The target was archemetzincin, from bacteria.

Target sequence: MEGLYIALQPFGEVPDEVLEFLRGELPKRLFGIRVRKIKPPPIPKDAYDPSRGQYLSGPLLGSLQLPEGAVKALGVVDEDLYAPGLNFIFGQASLNGIGGIIALVRLRPEFWGERTGDPKALFLLRALKEAVHELSHSFGLRHCPDPSCVMHFSNTIWDTDRKGADFCGRCRSILGARMRDIIAKYKVRNAN

Starting minibinder: MSESERRDEEFARRFEEFARRNRDLFRRSEESPELREALREAIAEFLDEAGPGISIEAGAFPE

Folding the sequences together gives this model.
Amino acid sequence: MEGLYIALQPFGEVPDEVLEFLRGELPKRLFGIRVRKIKPPPIPKDAYDPSRGQYLSGPLLGSLQLPEGAVKALGVVDEDLYAPGLNFIFGQASLNGIGGIIALVRLRPEFWGERTGDPKALFLLRALKEAVHELSHSFGLRHCPDPSCVMHFSNTIWDTDRKGADFCGRCRSILGARMRDIIAKYKVRNAN
Amino acid sequence: MSESERRDEEFARRFEEFARRNRDLFRRSEESPELREALREAIAEFLDEAGPGISIEAGAFPE
Repeated sequence: MEGLYIALQPFGEVPDEVLEFLRGELPKRLFGIRVRKIKPPPIPKDAYDPSRGQYLSGPLLGSLQLPEGAVKALGVVDEDLYAPGLNFIFGQASLNGIGGIIALVRLRPEFWGERTGDPKALFLLRALKEAVHELSHSFGLRHCPDPSCVMHFSNTIWDTDRKGADFCGRCRSILGARMRDIIAKYKVRNAN
Repeated sequence: MSESERRDEEFARRFEEFARRNRDLFRRSEESPELREALREAIAEFLDEAGPGISIEAGAFPE
């Protein structure tokens, strides 16, 4: 997978600490693929709903960029997101699509009034779990019934805390097969 | 109407139907850890089935 990467795309103001943490930790879960930061388009103005104080996720997901060499895109936004019918989301992805997005606001312990000895470490770990989860959806993985697997569905932040940042054996095998297939298809396209 | 708006309306319609079918589970979900887990499982199944091409990590709460 030389020259191939995940395109990390911070929308607006995103803490550098989160971006650096994801850059370092995502390859460890994604078979060593590199992560490179790129600049996305501005957040679409009409995605904001002032009555909620939230952005609709679809327009942001639709604005992700996939430059040459990027196999998937990950948007990161320090705003609160929703999808229609849901009060909020931690993230969203296009299944087998170009990528996913994660929202940072609700990943912070301060949002939930939590007392923790290391709120920064908890925040970063939550962001990593969401990033791995959404990117894995874009590689075609669905939710996993194993409560320790990063692909387990989180309805609350506590569900996110109960699961790990790593895959169960089954999901790890599926991801490996999907990534090998994508890399092979990329090499064929670029040989022509 | 944009393709994104059309997709959102269809998702909202499907979720409304899902919520109606599971009204008692949504209402009772805070009564016990078992009911909260049952709600989580139902939402996960809905998301895996109802949105080909999309997948969501969500905090879906009643109303």

All structures and binding outcomes here were predicted by computer, and none was measured.

## Candidate 1: F11Y+A44L

With F11Y+A44L, the design ranked far worse than the start, which remained the incumbent. F11, in the binder's first helix, had only grazed target P84, while A44, in the second, had packed against target F153. The mutant could not be placed reliably on the target. Leucine may have been too bulky beside F153, but its effect could not be separated from the tyrosine's.

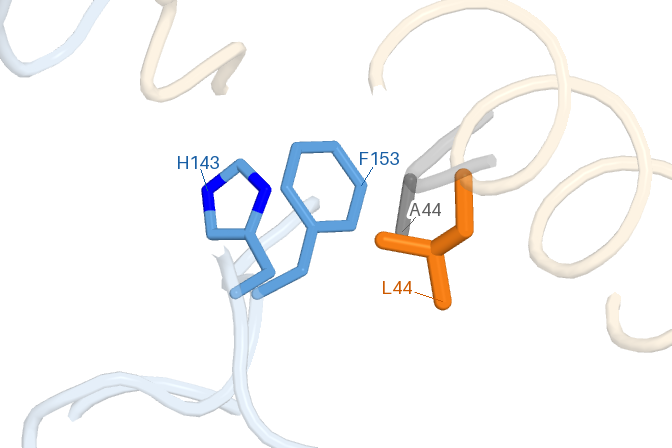
A44L near target H143 and F153, with the old side chain in gray, the new one in orange and target residues in blue. The close-ups each come from a single predicted structure, whose polar contacts are dashed; only those that persist from model to model count as bonds in the text.

## Candidate 2: A44G+E57F

A44G+E57F was a far poorer predicted binder. E57, on the binder's strand, had paired its backbone with target F90 and G91, hydrogen-bonded to H133 and S154, and formed a salt bridge with K163. Phenylalanine could not supply the polar side-chain interactions, and glycine removed the methyl group facing target F153. No reliable complex emerged to show which mattered more.

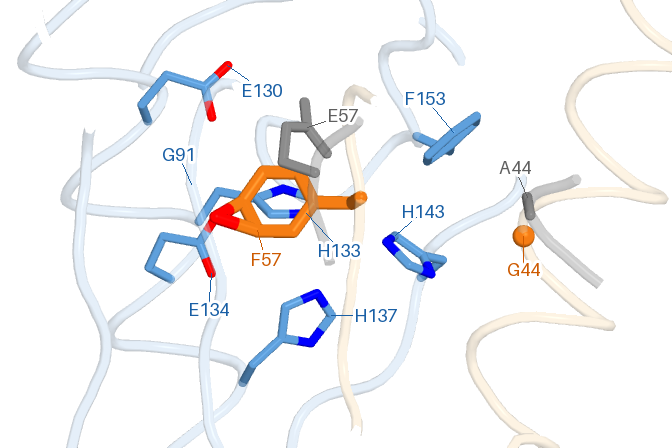
E57F and A44G with target residues including G91, E130, H133 and F153.

## Candidate 3: R40E+E57L

Predicted binding was greatly reduced by R40E+E57L. R40, in the second helix, had packed against and hydrogen-bonded to target H152 and F153. Glutamate instead lay against target N155, close to the like charge of D159. L57 lost the strand pairing and settled among target residues including F88, F90 and W112. Both positions had given up their hydrogen bonds, so either could have been costly.

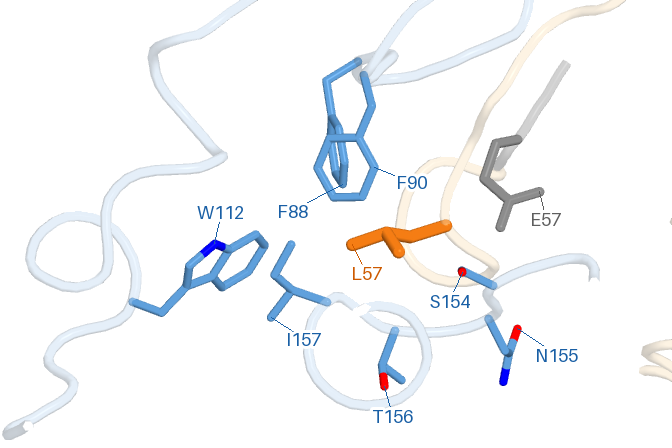
E57L near target F88, F90, W112 and S154, with the old binder overlaid on the new pose.

## Candidate 4: E57A+A60E

The E57A+A60E candidate ranked far below the incumbent. A57 made backbone hydrogen bonds with target G91 and S154, but the glutamate's packing and salt bridge were gone. In the binder's final loop, E60 lost the alanine's backbone bond to target N155 and only brushed the surface. Removing the acid from beside target E130 and E134 evidently did not make up for these losses.

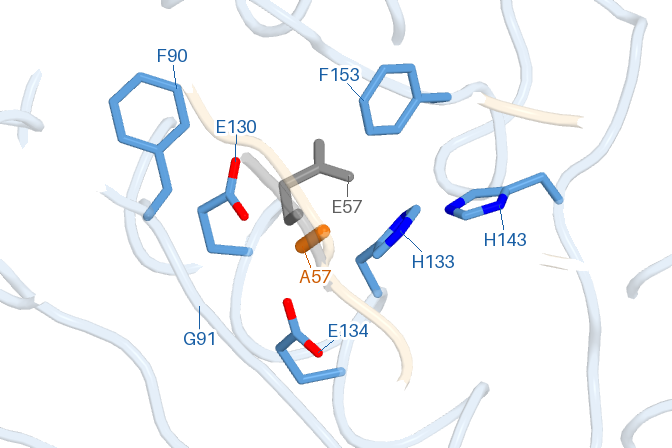
E57A with target residues including F90, G91, E130, H133 and E134.

## Candidate 5: E37T+R40E

E37T+R40E made predicted binding much weaker. In the second helix, E37 had scarcely reached target H152, and threonine made no lasting contact. E40 again left target H152 and F153 and sat near the acidic D159. Since position 37 had contributed so little contact, the charge reversal at 40 was the likelier cause.

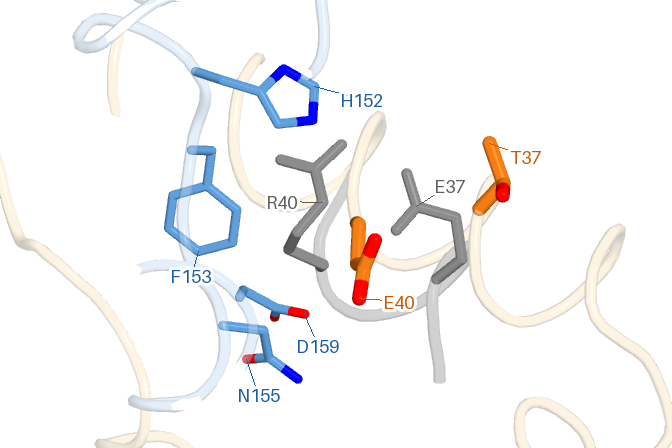
R40E and E37T near target H152, F153, N155 and D159.

## Candidate 6: F15L+E37D

F15L+E37D left predicted binding essentially unchanged, and the starting design stayed the incumbent. In the first helix, L15 packed against target G85 and L86 as phenylalanine had, suggesting that this patch accepted a hydrophobic side chain without a ring. D37 gave up the faint contact with target H152, further evidence that position 37 mattered little.

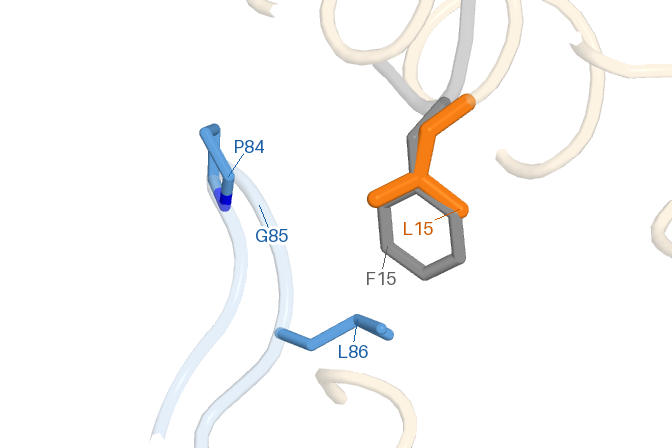
F15L beside target P84, G85 and L86.

## Candidate 7: A44V+D48A

A44V+D48A ranked far worse. V44 still packed against target F153. One helical turn along, D48 had hydrogen-bonded to target H143 and, through its backbone, to R142, whereas alanine barely reached R142. That lost polar attachment was a plausible cause, although a β-branched valine is also less comfortable in a helix.

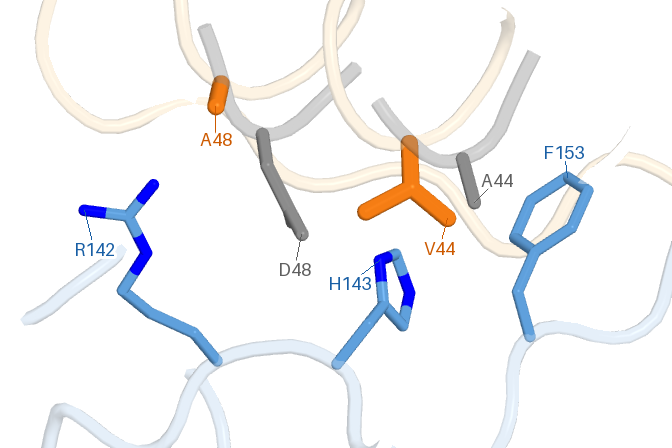
A44V and D48A near target R142, H143 and F153.

## Candidate 8: I56F+F61R

I56F+F61R was a better predicted binder and became the incumbent. On the strand, F56 kept the isoleucine's packing against target L86, I89 and Q92 and extended it to A83, while binder A58 gained contact with I89. In the final loop, R61 retained the backbone bond to target N87. Fuller coverage of a largely hydrophobic patch may have explained the gain, though neither mutation was tried alone.

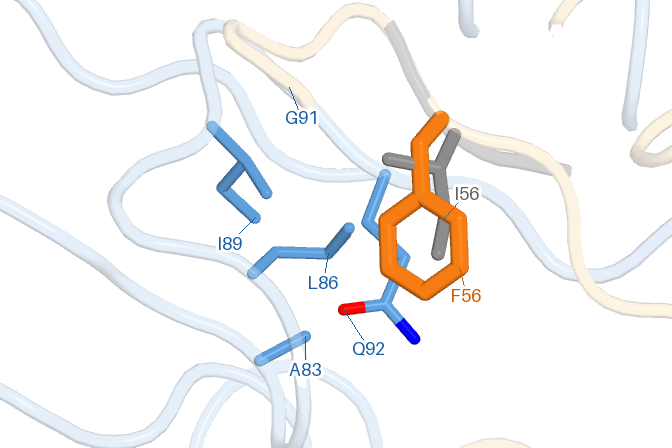
I56F among target A83, L86, I89, G91 and Q92.

## Candidate 9: D8E+E57F

Adding D8E+E57F reduced predicted binding. E8, in the first helix, packed against target P84 as aspartate had. F57 preserved the strand pairing and packed well into the glutamate's site, but lost the hydrogen bonds to target H133 and S154 and the salt bridge to K163. Flanking backbone bonds to target L95 and F88 also disappeared. Filling this polar site with a ring was apparently not enough.

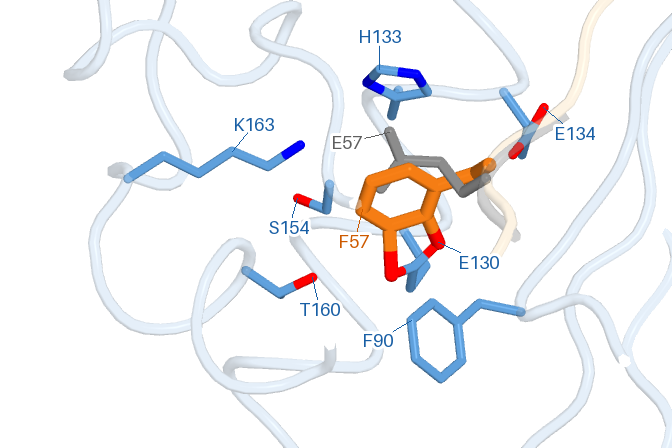
E57F with target residues including F90, H133, S154, T160 and K163.

## Candidate 10: F15Y+R40S

The design ranked worse with F15Y+R40S. Y15 kept contact with target L86 but lost G85. S40 only skimmed target F153, N155 and D159, presumably being too short to reproduce the arginine's packing and hydrogen bonds. Binder E37 picked up a hydrogen bond to target H152, which did not rescue the candidate.

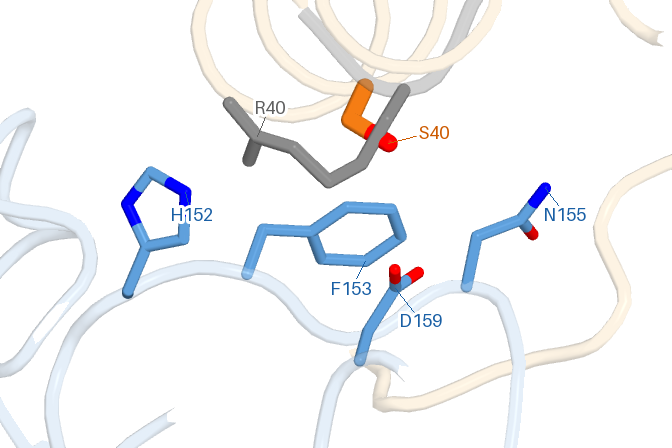
R40S near target H152, F153, N155 and D159.

## Candidate 11: R40Y+A58I

R40Y+A58I was a poorer predicted binder than the incumbent. Y40 packed against target F153 and N155 and hydrogen-bonded to D159, but left H152. Just past the strand, I58 traded the alanine's contacts with target I89 and S154 for packing on F153, and binder G59 lost its backbone bond to F88. The branched side chain may have disturbed this loop, or tyrosine may simply have been an incomplete substitute for arginine.

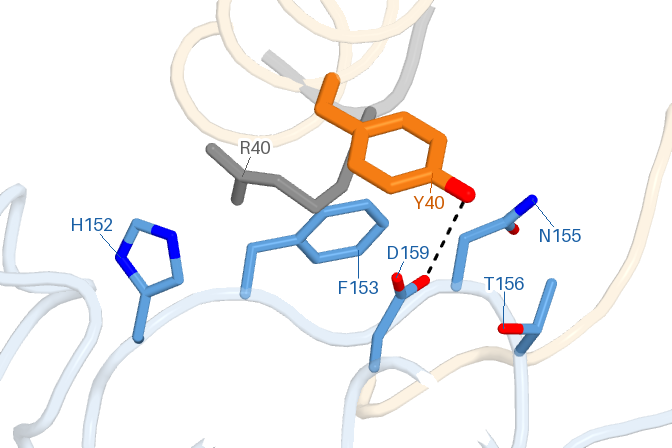
R40Y near target H152, F153, N155, T156 and D159.

## Candidate 12: L47W+D48N

Predicted binding was far weaker for L47W+D48N. Late in the second helix, L47 had packed against target H143 and F153, and D48 had hydrogen-bonded to R142 and H143. The mutant yielded no trustworthy pose. Tryptophan may not have fitted the leucine's space, or the charge at 48 may have been needed, but there were no contacts to decide between these.

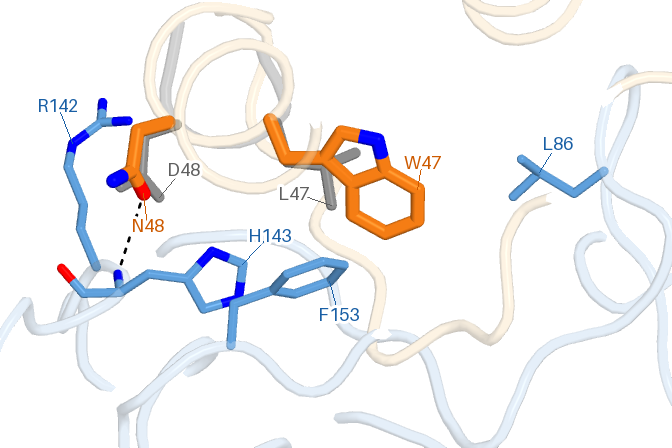
D48N and L47W near target L86, R142, H143 and F153.

## Candidate 13: D8E+S55Y

D8E+S55Y improved predicted binding and was carried forward with I56F+F61R. On the strand, Y55 kept the backbone pairing with target A93 and exchanged the serine's hydrogen bond to H137 for broader packing across L95, H137 and H143, a surface plausibly suited to an aromatic ring. E8 added a hydrogen bond to target Q92, so it may have shared the credit. The gain came despite binder F56 losing contact with target A83, I89 and Q92.

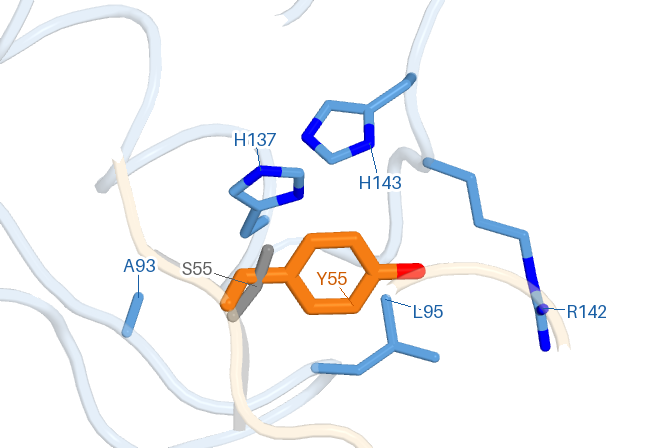
S55Y among target A93, L95, H137, R142 and H143.

## Candidate 14: I54E+E57W

I54E+E57W ranked far worse than the new incumbent. I54, on the strand, had packed against target Q92, while glutamate only grazed L95. W57 held no stable contact with the target. The binder shifted, and Y55 lost its backbone pairing with target A93. Losing the polar network at 57 probably helped dislodge the strand, though the new charge at 54 could also have contributed.

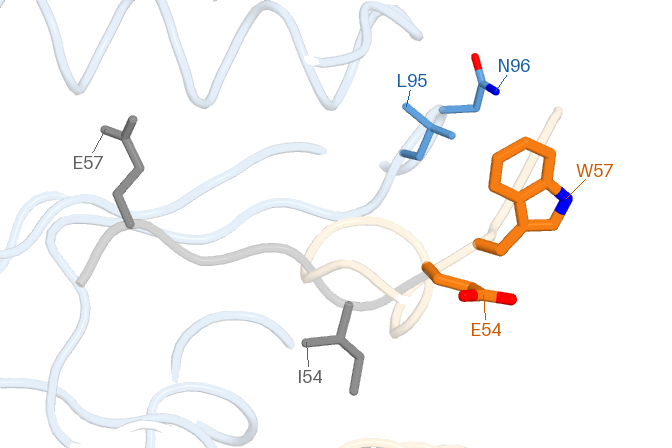
E57W and I54E with target L95 and N96, the old binder overlaid on the new pose.

## Candidate 15: R40G+R61Y

With R40G+R61Y, predicted binding was weaker. G40 lost the arginine's hydrogen bonds and packing, leaving only a marginal contact with target F153. Position 61 lightly touched target G85, L86 and N87 with either side chain. The missing arginine at 40 was therefore the likelier explanation, in line with the earlier replacements there.

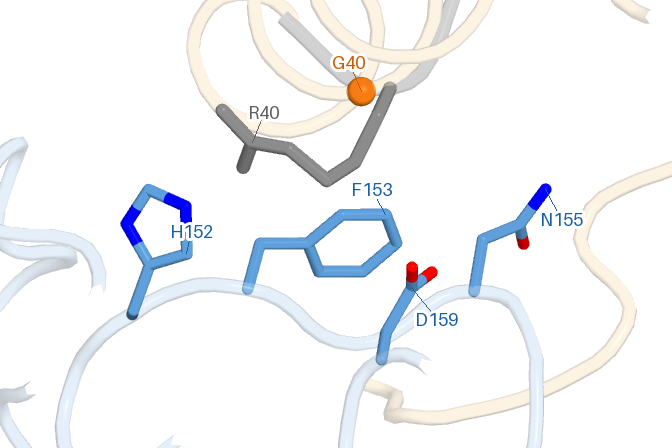
R40G near target H152, F153, N155 and D159.

## Candidate 16: A12F+E63K

A12F+E63K sharply reduced predicted binding. In the first helix, F12 kept the alanine's contact with target P84 and added A83. At the binder's C-terminus, E63 had formed a salt bridge with target R52 and packed against G85 and L86, all of which lysine lost. The charge reversal offered the clearer explanation, although the larger side chain at 12 could not be ruled out.

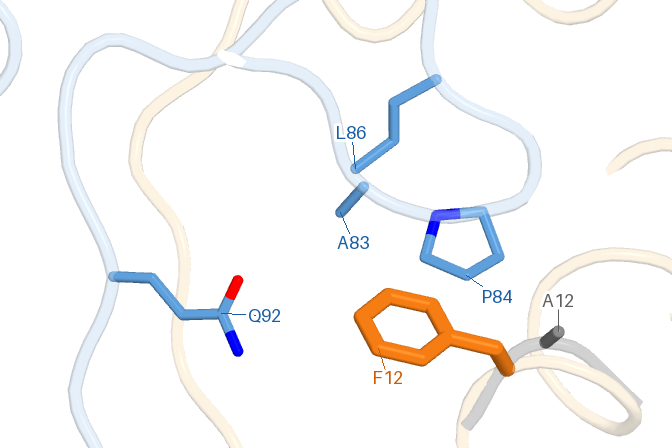
A12F near target A83, P84, L86 and Q92.

## Candidate 17: A44S+A58G

A44S+A58G ranked better and replaced the incumbent. S44 stayed against target F153 and added hydrogen bonds to H143, while binder D48 lost one to that histidine. G58 gave up packing on target I89 and made a backbone bond with S154, and binder F56 regained I89. A small hydroxyl and a more flexible loop may each have helped, but their contributions were not separated.

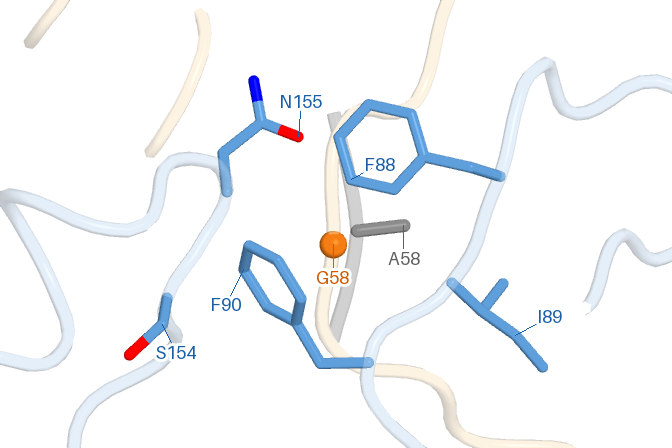
A58G near target F88, I89, F90, S154 and N155.

## What the predictions favored

Candidate 17 was the best design overall and ranked far better than the start. It carried D8E+A44S+S55Y+I56F+A58G+F61R.

Final sequence: MSESERREEEFARRFEEFARRNRDLFRRSEESPELREALREAISEFLDEAGPGIYFEGGARPE

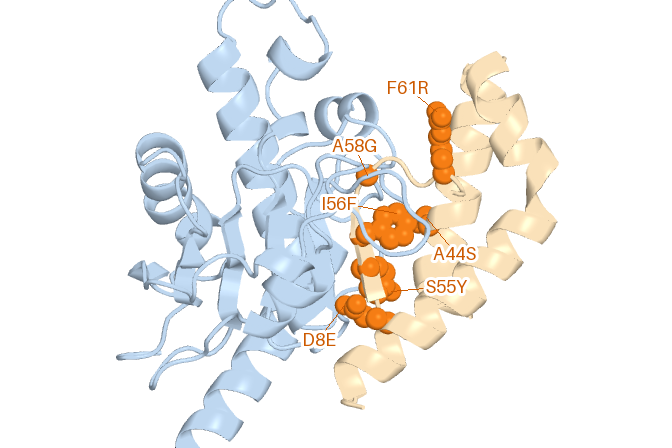
The final complex, with the target in pale blue, the binder in pale orange and side chains that differ from the start as orange spheres.

The predictions favored a binder strand paired with the target backbone at F90, G91 and A93, with glutamate at 57 reaching target H133, S154 and K163. Every candidate with a nonpolar residue there ranked worse, despite the acidic residues nearby. Aromatic side chains were favored at 55, against target L95, H137 and H143, and at 56, against L86 and I89, followed by glycine at 58.

On the second helix, the favored arrangement was arginine at 40 against target H152 and F153, serine at 44 between F153 and H143, and leucine at 47 and aspartate at 48 against H143. Every replacement of binder R40 came with weaker predicted binding, most markedly glutamate. Elsewhere, the predictions supported alanine at 12, phenylalanine or leucine at 15, and an acid at 63 facing target R52, while position 37 appeared tolerant.

Beyond replacing binder R40 or E57, the changes that appeared in the poorest predicted binders included larger hydrophobic side chains at 12, 44 or 47, loss of the acid at 48 or 63, and a new acid at 54 or 60. Because all mutations were made in pairs, these preferences remained inferences, best supported at the repeatedly varied positions 40 and 57.